Engineer: The target is a bacterial cupin domain-containing protein: MKTASLRNDLNYNEDKVAVTVMMETESSKEIRILFRKGQTMKEHKAGFPITVEIHEGAIEFGVKGEKMSLRTGDLISLEANVPHDLLAQEDSIVRLTLSKFDSVARVEKVIE

The starting binder is this nanobody, numbered sequentially along its chain: DVQLVESGGGLVQPGGSLRLSCAASGFTFSDSAMGWFRQAPGKEREFIGAINLLIDLIYYADSEQGRFTISRDNSKNTLYLQMNSLRPEDTAVYYCAKGVDVNFLMESVSDVDYWGQGTLVTVSS

Backbone model:
Amino acid sequence: MKTASLRNDLNYNEDKVAVTVMMETESSKEIRILFRKGQTMKEHKAGFPITVEIHEGAIEFGVKGEKMSLRTGDLISLEANVPHDLLAQEDSIVRLTLSKFDSVARVEKVIE
Amino acid sequence: DVQLVESGGGLVQPGGSLRLSCAASGFTFSDSAMGWFRQAPGKEREFIGAINLLIDLIYYADSEQGRFTISRDNSKNTLYLQMNSLRPEDTAVYYCAKGVDVNFLMESVSDVDYWGQGTLVTVSS
Repeated sequence: MKTASLRNDLNYNEDKVAVTVMMETESSKEIRILFRKGQTMKEHKAGFPITVEIHEGAIEFGVKGEKMSLRTGDLISLEANVPHDLLAQEDSIVRLTLSKFDSVARVEKVIE
Repeated sequence: DVQLVESGGGLVQPGGSLRLSCAASGFTFSDSAMGWFRQAPGKEREFIGAINLLIDLIYYADSEQGRFTISRDNSKNTLYLQMNSLRPEDTAVYYCAKGVDVNFLMESVSDVDYWGQGTLVTVSS
């Protein structure tokens, strides 16, 4: 059993976003990204499918040429290698869940 | 000792391709921020792109136009730069870089702790 808290040791950096691996399991990596208002993550992509949760704050999320406002409690899921960007509209705590395997095939075998 | 050894540079005609390699040693490769920079004659060292291996993110400089691709082989502690559709203005010394702090994204020379010796790429008829 592993535990972590997105709200402990909130060490924001004033120059750029601060990235911390909060927990790693066999199946996933849980990453916290701390933003001060106005900070960005310029266009990037991940090699695995991701889920992004706005744990606290407000993020302008850019993907496929569109911008959307995500606020506390909002989630977005992206397939591997989909380019995206983030701009913090408020001080924000963002949770990034990186999926390390394809569980769909395993679930299908169990569910007959 | 941290060592970064680039290879794969050389002379290539416009429109050609090269793959650069960076063999890394002396640190835990999978927990690092790694990147590629280049320096053309008379110019400052320019960021091309990076991979943060701790969080598995790949990104490129705003000026990059989709011709270059960063990849890696964790089993060989090796970073790659695939360069396609090469142009004379791509002529430069290409450097592999290891970041100061993996908890921050590499974007400029001030983010770099260790440099390779560089490999020369010449694009000419």

Analyst: All structures and effects on binding here are computed, and none has been tested experimentally.

Engineer: Does Ile55 to Met, in the binder's CDR2, undermine what the starting design already does well?

Analyst: Yes, it is predicted to undermine it badly. Both side chains rest against the target's strand residues Val19 and Ile31. Next door, binder Asp56 gains a salt bridge to target Lys29 but loses a hydrogen bond to the backbone of target Gly47. Flexible methionine may fit this hydrophobic patch less well than compact, branched isoleucine. Ile55 stays.

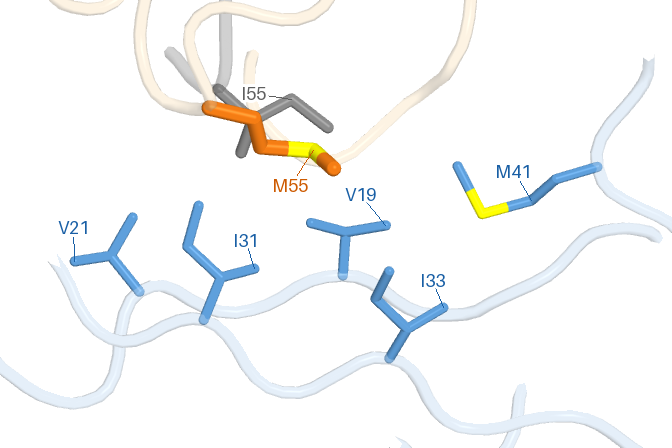
Ile55 to Met, with the old side chain gray, the new one orange and target residues including Val19 and Ile31 blue. The close-ups each come from a single predicted structure, whose polar contacts are dashed; a bond that most other predictions lack is treated as absent in the text.

Engineer: In the model, does Phe104 to Leu, in CDR3, tighten or loosen the complex?

Analyst: It tightens the modelled complex. Phenylalanine lies against the target's Asn13, Lys16 and Ala18, while leucine keeps only the loop residues Asn13 and Lys16. Those contacts alone don't explain the gain, though a smaller aliphatic group may settle more easily against the loop. Leu104 joins the running best.

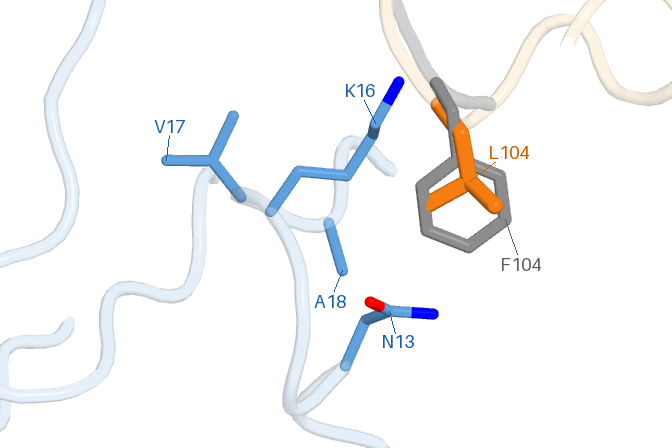
Phe104 to Leu, beside target Asn13, Lys16, Val17 and Ala18.

Engineer: Which way does Leu105 to Phe, at the next binder position, shift affinity?

Analyst: Downward; predicted affinity drops sharply. The backbone hydrogen bond to target Lys16 and the contact with target Met41 survive, but the ring meets the target's Val19 where leucine met Val17. I infer that this spot is sensitive to shape as well as hydrophobicity. Leu105 stays.

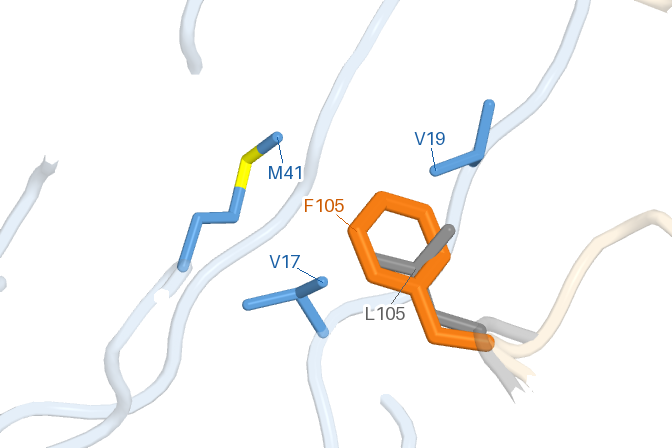
Leu105 to Phe, with target Val17, Val19 and Met41.

Engineer: Could Leu57 to Asn, in CDR2, give the binder a tighter hold?

Analyst: No, a looser hold is expected. Leucine touches the target's His44 and Ala46, whereas asparagine reaches only His44. Binder Asp56 also loses its backbone pairing with target Gly47. A nonpolar side chain here probably helps seat CDR2 along the target strand, and Leu57 is kept.

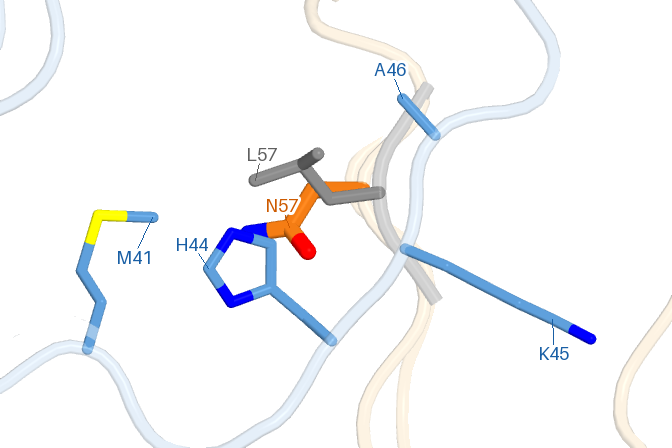
Leu57 to Asn, near target Met41, His44, Lys45 and Ala46.

Engineer: Is binding preserved, improved or reduced following Leu104 to Gly in CDR3?

Analyst: Greatly reduced, by prediction. Leucine leans on the target's Asn13 and Lys16, and glycine makes no lasting contact at all. Removing the side chain gives up that packing and may also make CDR3 floppier. The running best keeps Leu104.

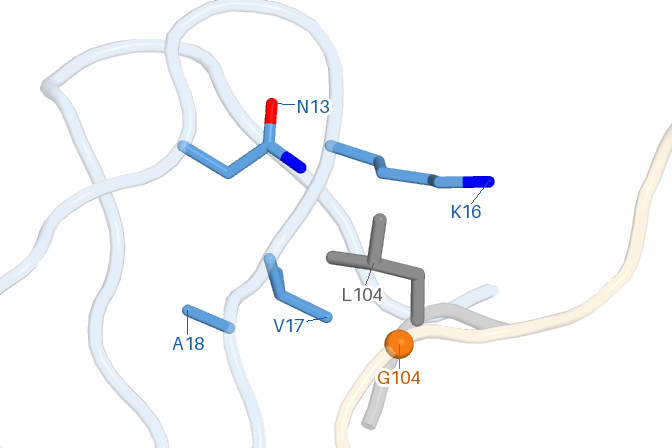
Leu104 to Gly, with target Asn13, Lys16, Val17 and Ala18.

Engineer: After Ile58 to Trp, in CDR2, does the binder bind more or less avidly?

Analyst: More avidly, the model suggests. Isoleucine contributes only a hydrogen bond between its backbone and that of target Lys45. Tryptophan keeps this bond and spreads over the target's Lys45, Ala46, Gly47 and Asn81. Its broad indole ring likely covers surface that isoleucine cannot reach. Trp58 is carried forward alongside Leu104.

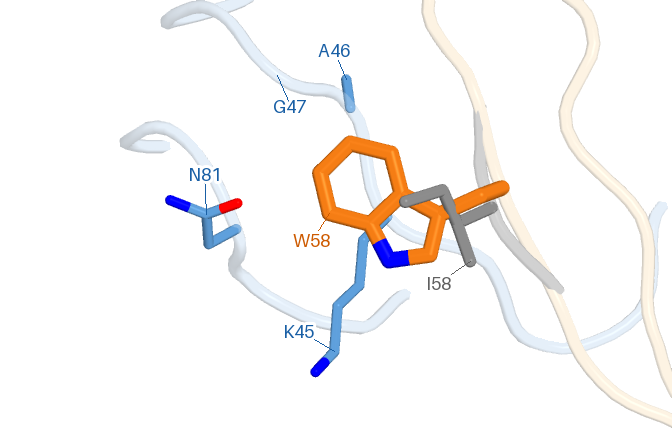
Ile58 to Trp, beside target Lys45, Ala46, Gly47 and Asn81.

Engineer: Does Leu104 to Met, in CDR3, undermine what the running best does well?

Analyst: Yes, the prediction is that it does. Methionine still touches target Lys16 but lets go of target Asn13. Leucine's branched end may span those loop residues better than a slender, flexible chain can. Leu104 remains.

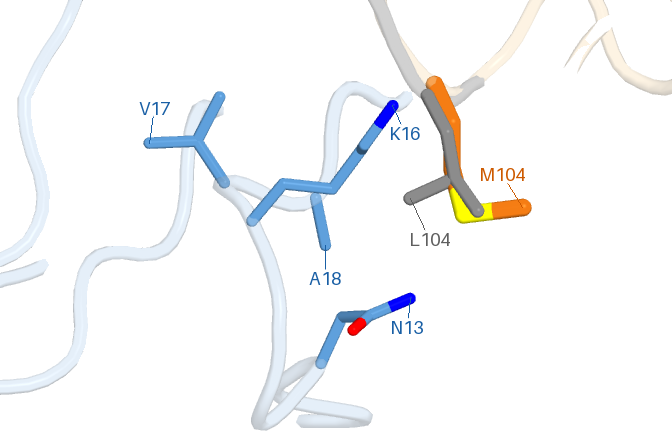
Leu104 to Met, near target Asn13, Lys16, Val17 and Ala18.

Engineer: Does Ile55 to Leu, in CDR2, tighten or loosen the modelled complex?

Analyst: It loosens the modelled complex. Either isomer contacts the target's Val19 and Ile31, but after the edit binder Leu57 no longer meets target Ala46. Moving the branch point one carbon outward may be enough to shift the neighbouring part of CDR2. Ile55 is retained.

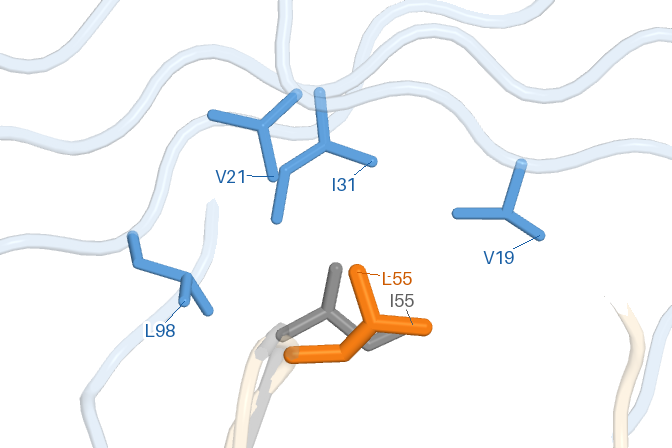
Ile55 to Leu, among target Val19, Val21, Ile31 and Leu98.

Engineer: Predict the direction in which Asp111 to Ser, in CDR3, shifts affinity.

Analyst: Downward; computed affinity falls a long way. Aspartate forms a salt bridge with target Lys16, which neutral serine only grazes. Binder Leu105 also loses its backbone hydrogen bond to that lysine, so the charge pair plausibly helps hold CDR3 against the target loop. Asp111 stays.

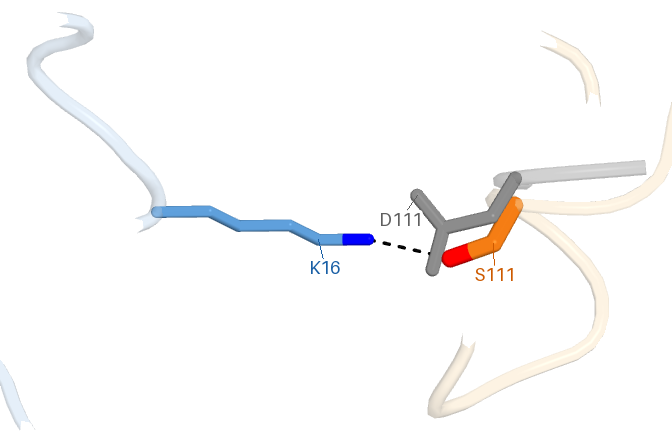
Asp111 to Ser, with target Lys16.

Engineer: Could Ile55 to Tyr give the binder's CDR2 a tighter hold?

Analyst: No, the predicted hold is much looser. Tyrosine retains the target's Val19 and Ile31, adds Thr20 and Val21, and hydrogen bonds to the backbones of Val19 and Val21. Meanwhile, binder Leu57 comes away from target Ala46. Accommodating the ring may cost more in overall fit than the new contacts repay, and the edit is dropped.

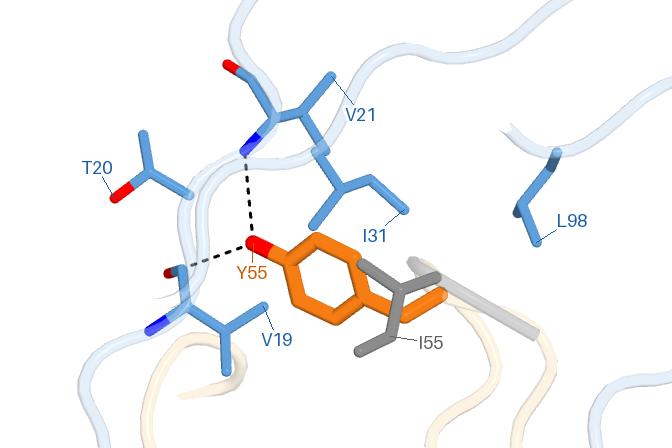
Ile55 to Tyr, among target Val19, Thr20, Val21 and Ile31.

Engineer: Following Leu105 to Lys, in CDR3, is binding preserved, improved or reduced?

Analyst: Predicted binding is severely reduced. Leucine sits against target Met41 and bonds through its backbone to target Lys16. The lysine variant has no reliably modelled placement, so its contacts are unknown. A positive charge could be unwelcome beside a methionine and another lysine, but that is conjecture. Leu105 is kept.

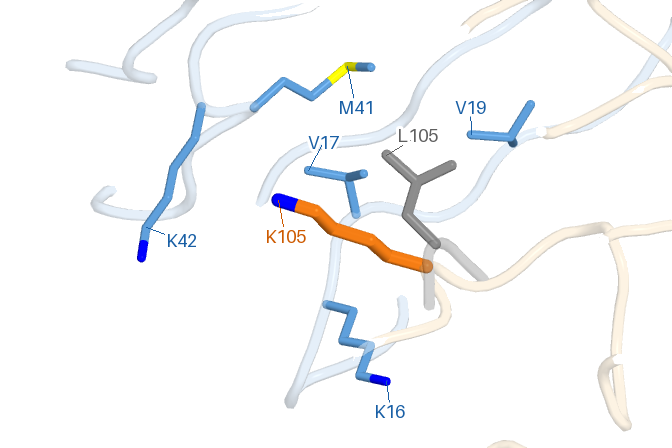
Leu105 to Lys, with target Lys16, Val17, Val19, Met41 and Lys42.

Engineer: After Ile55 to Lys, in CDR2, does the binder bind more or less avidly?

Analyst: Far less avidly, according to the prediction. This step also yields no trustworthy arrangement of the complex. Isoleucine's partners on the target, Val19 and Ile31, are nonpolar and would presumably offer nothing to offset burying a charge. Ile55 stays.

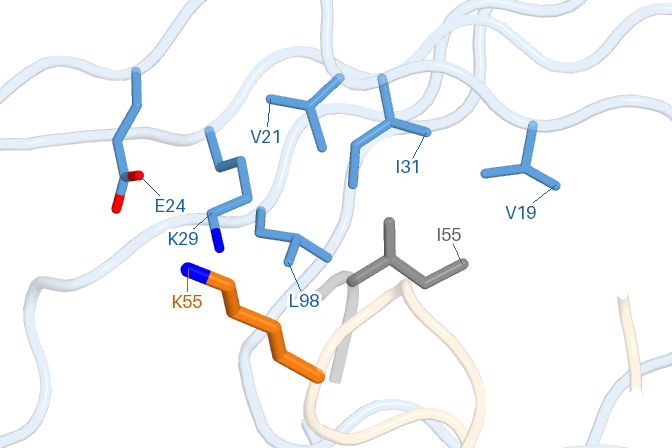
Ile55 to Lys, overlaid on the earlier design's pose, with target residues including Val19, Val21, Lys29 and Ile31.

Engineer: Does Asp56 to Ala, in CDR2, undermine the running best?

Analyst: No, it keeps pace in the model. Alanine preserves both the backbone hydrogen bond with target Gly47 and the contact with target Phe48. Neither requires a carboxylate, which may be why the charge seems dispensable. With no clear gain, the running best keeps Asp56.

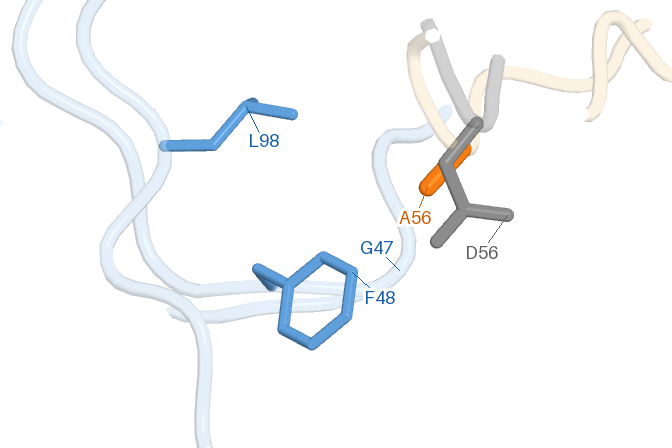
Asp56 to Ala, beside target Gly47, Phe48 and Leu98.

Engineer: Does Tyr59 to His, also in CDR2, tighten or loosen the complex?

Analyst: It loosens the computed complex. Both rings lie against target His44, but with histidine, binder Leu57 loses touch with target Ala46. The larger tyrosine ring may brace this stretch of CDR2 more effectively. Tyr59 remains.

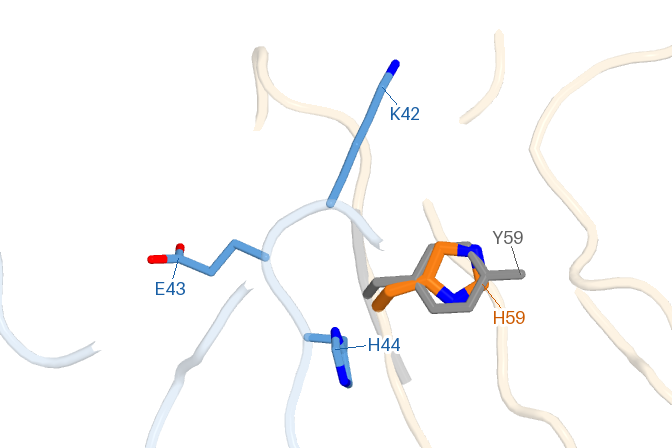
Tyr59 to His, near target Lys42, Glu43 and His44.

Engineer: In which direction does the binder edit Leu57 to Ile move affinity?

Analyst: Neither; predicted affinity is about the same. Isoleucine maintains the contacts with the target's His44 and Ala46 and adds Lys45, without evident benefit. Taken with the asparagine step, this suggests that nonpolar character matters more here than exact branching. The running best continues with Leu57.

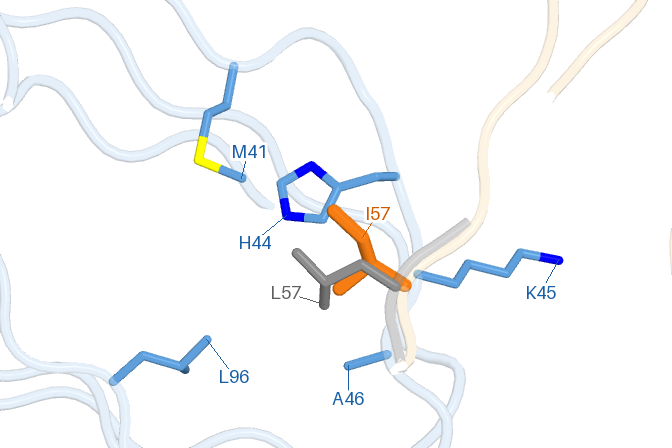
Leu57 to Ile, with target residues including His44, Lys45 and Ala46.

Engineer: Could Tyr59 to Ser, in CDR2, give the binder a tighter hold?

Analyst: No, the modelled hold is looser. Serine still touches target His44, as tyrosine does, but binder Trp58 parts from target Asn81. Both smaller replacements for Tyr59 cost a neighbour a contact, which fits a bracing role for tyrosine. Tyr59 stays.

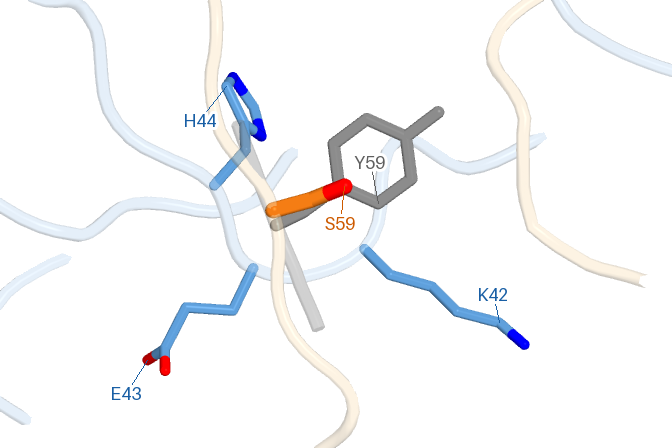
Tyr59 to Ser, beside target Lys42, Glu43 and His44.

Engineer: Which design comes out best overall?

Analyst: The one combining Phe104 to Leu and Ile58 to Trp. It is predicted to bind far better than the start, and its interface is modelled with confidence. Its sequence is: DVQLVESGGGLVQPGGSLRLSCAASGFTFSDSAMGWFRQAPGKEREFIGAINLLIDLWYYADSEQGRFTISRDNSKNTLYLQMNSLRPEDTAVYYCAKGVDVNLLMESVSDVDYWGQGTLVTVSS

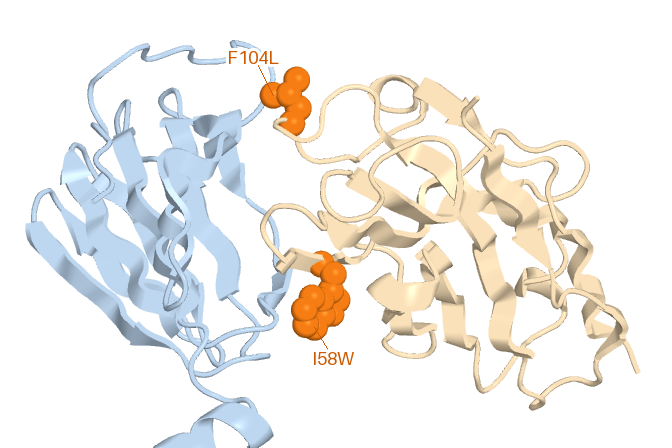
The whole final complex, with the target pale blue, the binder pale orange and the binder's Trp58 and Leu104 side chains as orange spheres.

Engineer: What does this target want from a binder?

Analyst: The predictions favor backbone hydrogen bonds surrounded by closely fitting, mostly hydrophobic side chains. In CDR2, the backbones of Leu54, Asp56 and Trp58 bond to the target's Lys29, Gly47 and Lys45, respectively. Among the residues tried, the models prefer isoleucine at binder position 55 against target Val19 and Ile31, and leucine or isoleucine at 57 against target His44 and Ala46. They favor tryptophan at 58, reaching across to target Asn81, and tyrosine at 59 beside target His44. Binder position 56 accepts aspartate or alanine.

In CDR3, Asn103 pairs its backbone with target Val19, although, like binder Leu54, it is never varied. The predictions favor leucine at 104 against target Asn13 and Lys16, leucine at 105 against target Met41, and aspartate at 111 to meet the charge of target Lys16.

On the binder, they argue against lysine at 55 or 105, larger rings at those positions, asparagine at 57, smaller residues at 59, glycine or methionine at 104, and removing the charge at 111. Even leucine and methionine fall short at 55. Extra contacts alone are no guide, since tyrosine at 55 adds them and fares much worse, while tryptophan at 58 adds them with its neighbours undisturbed and improves predicted binding.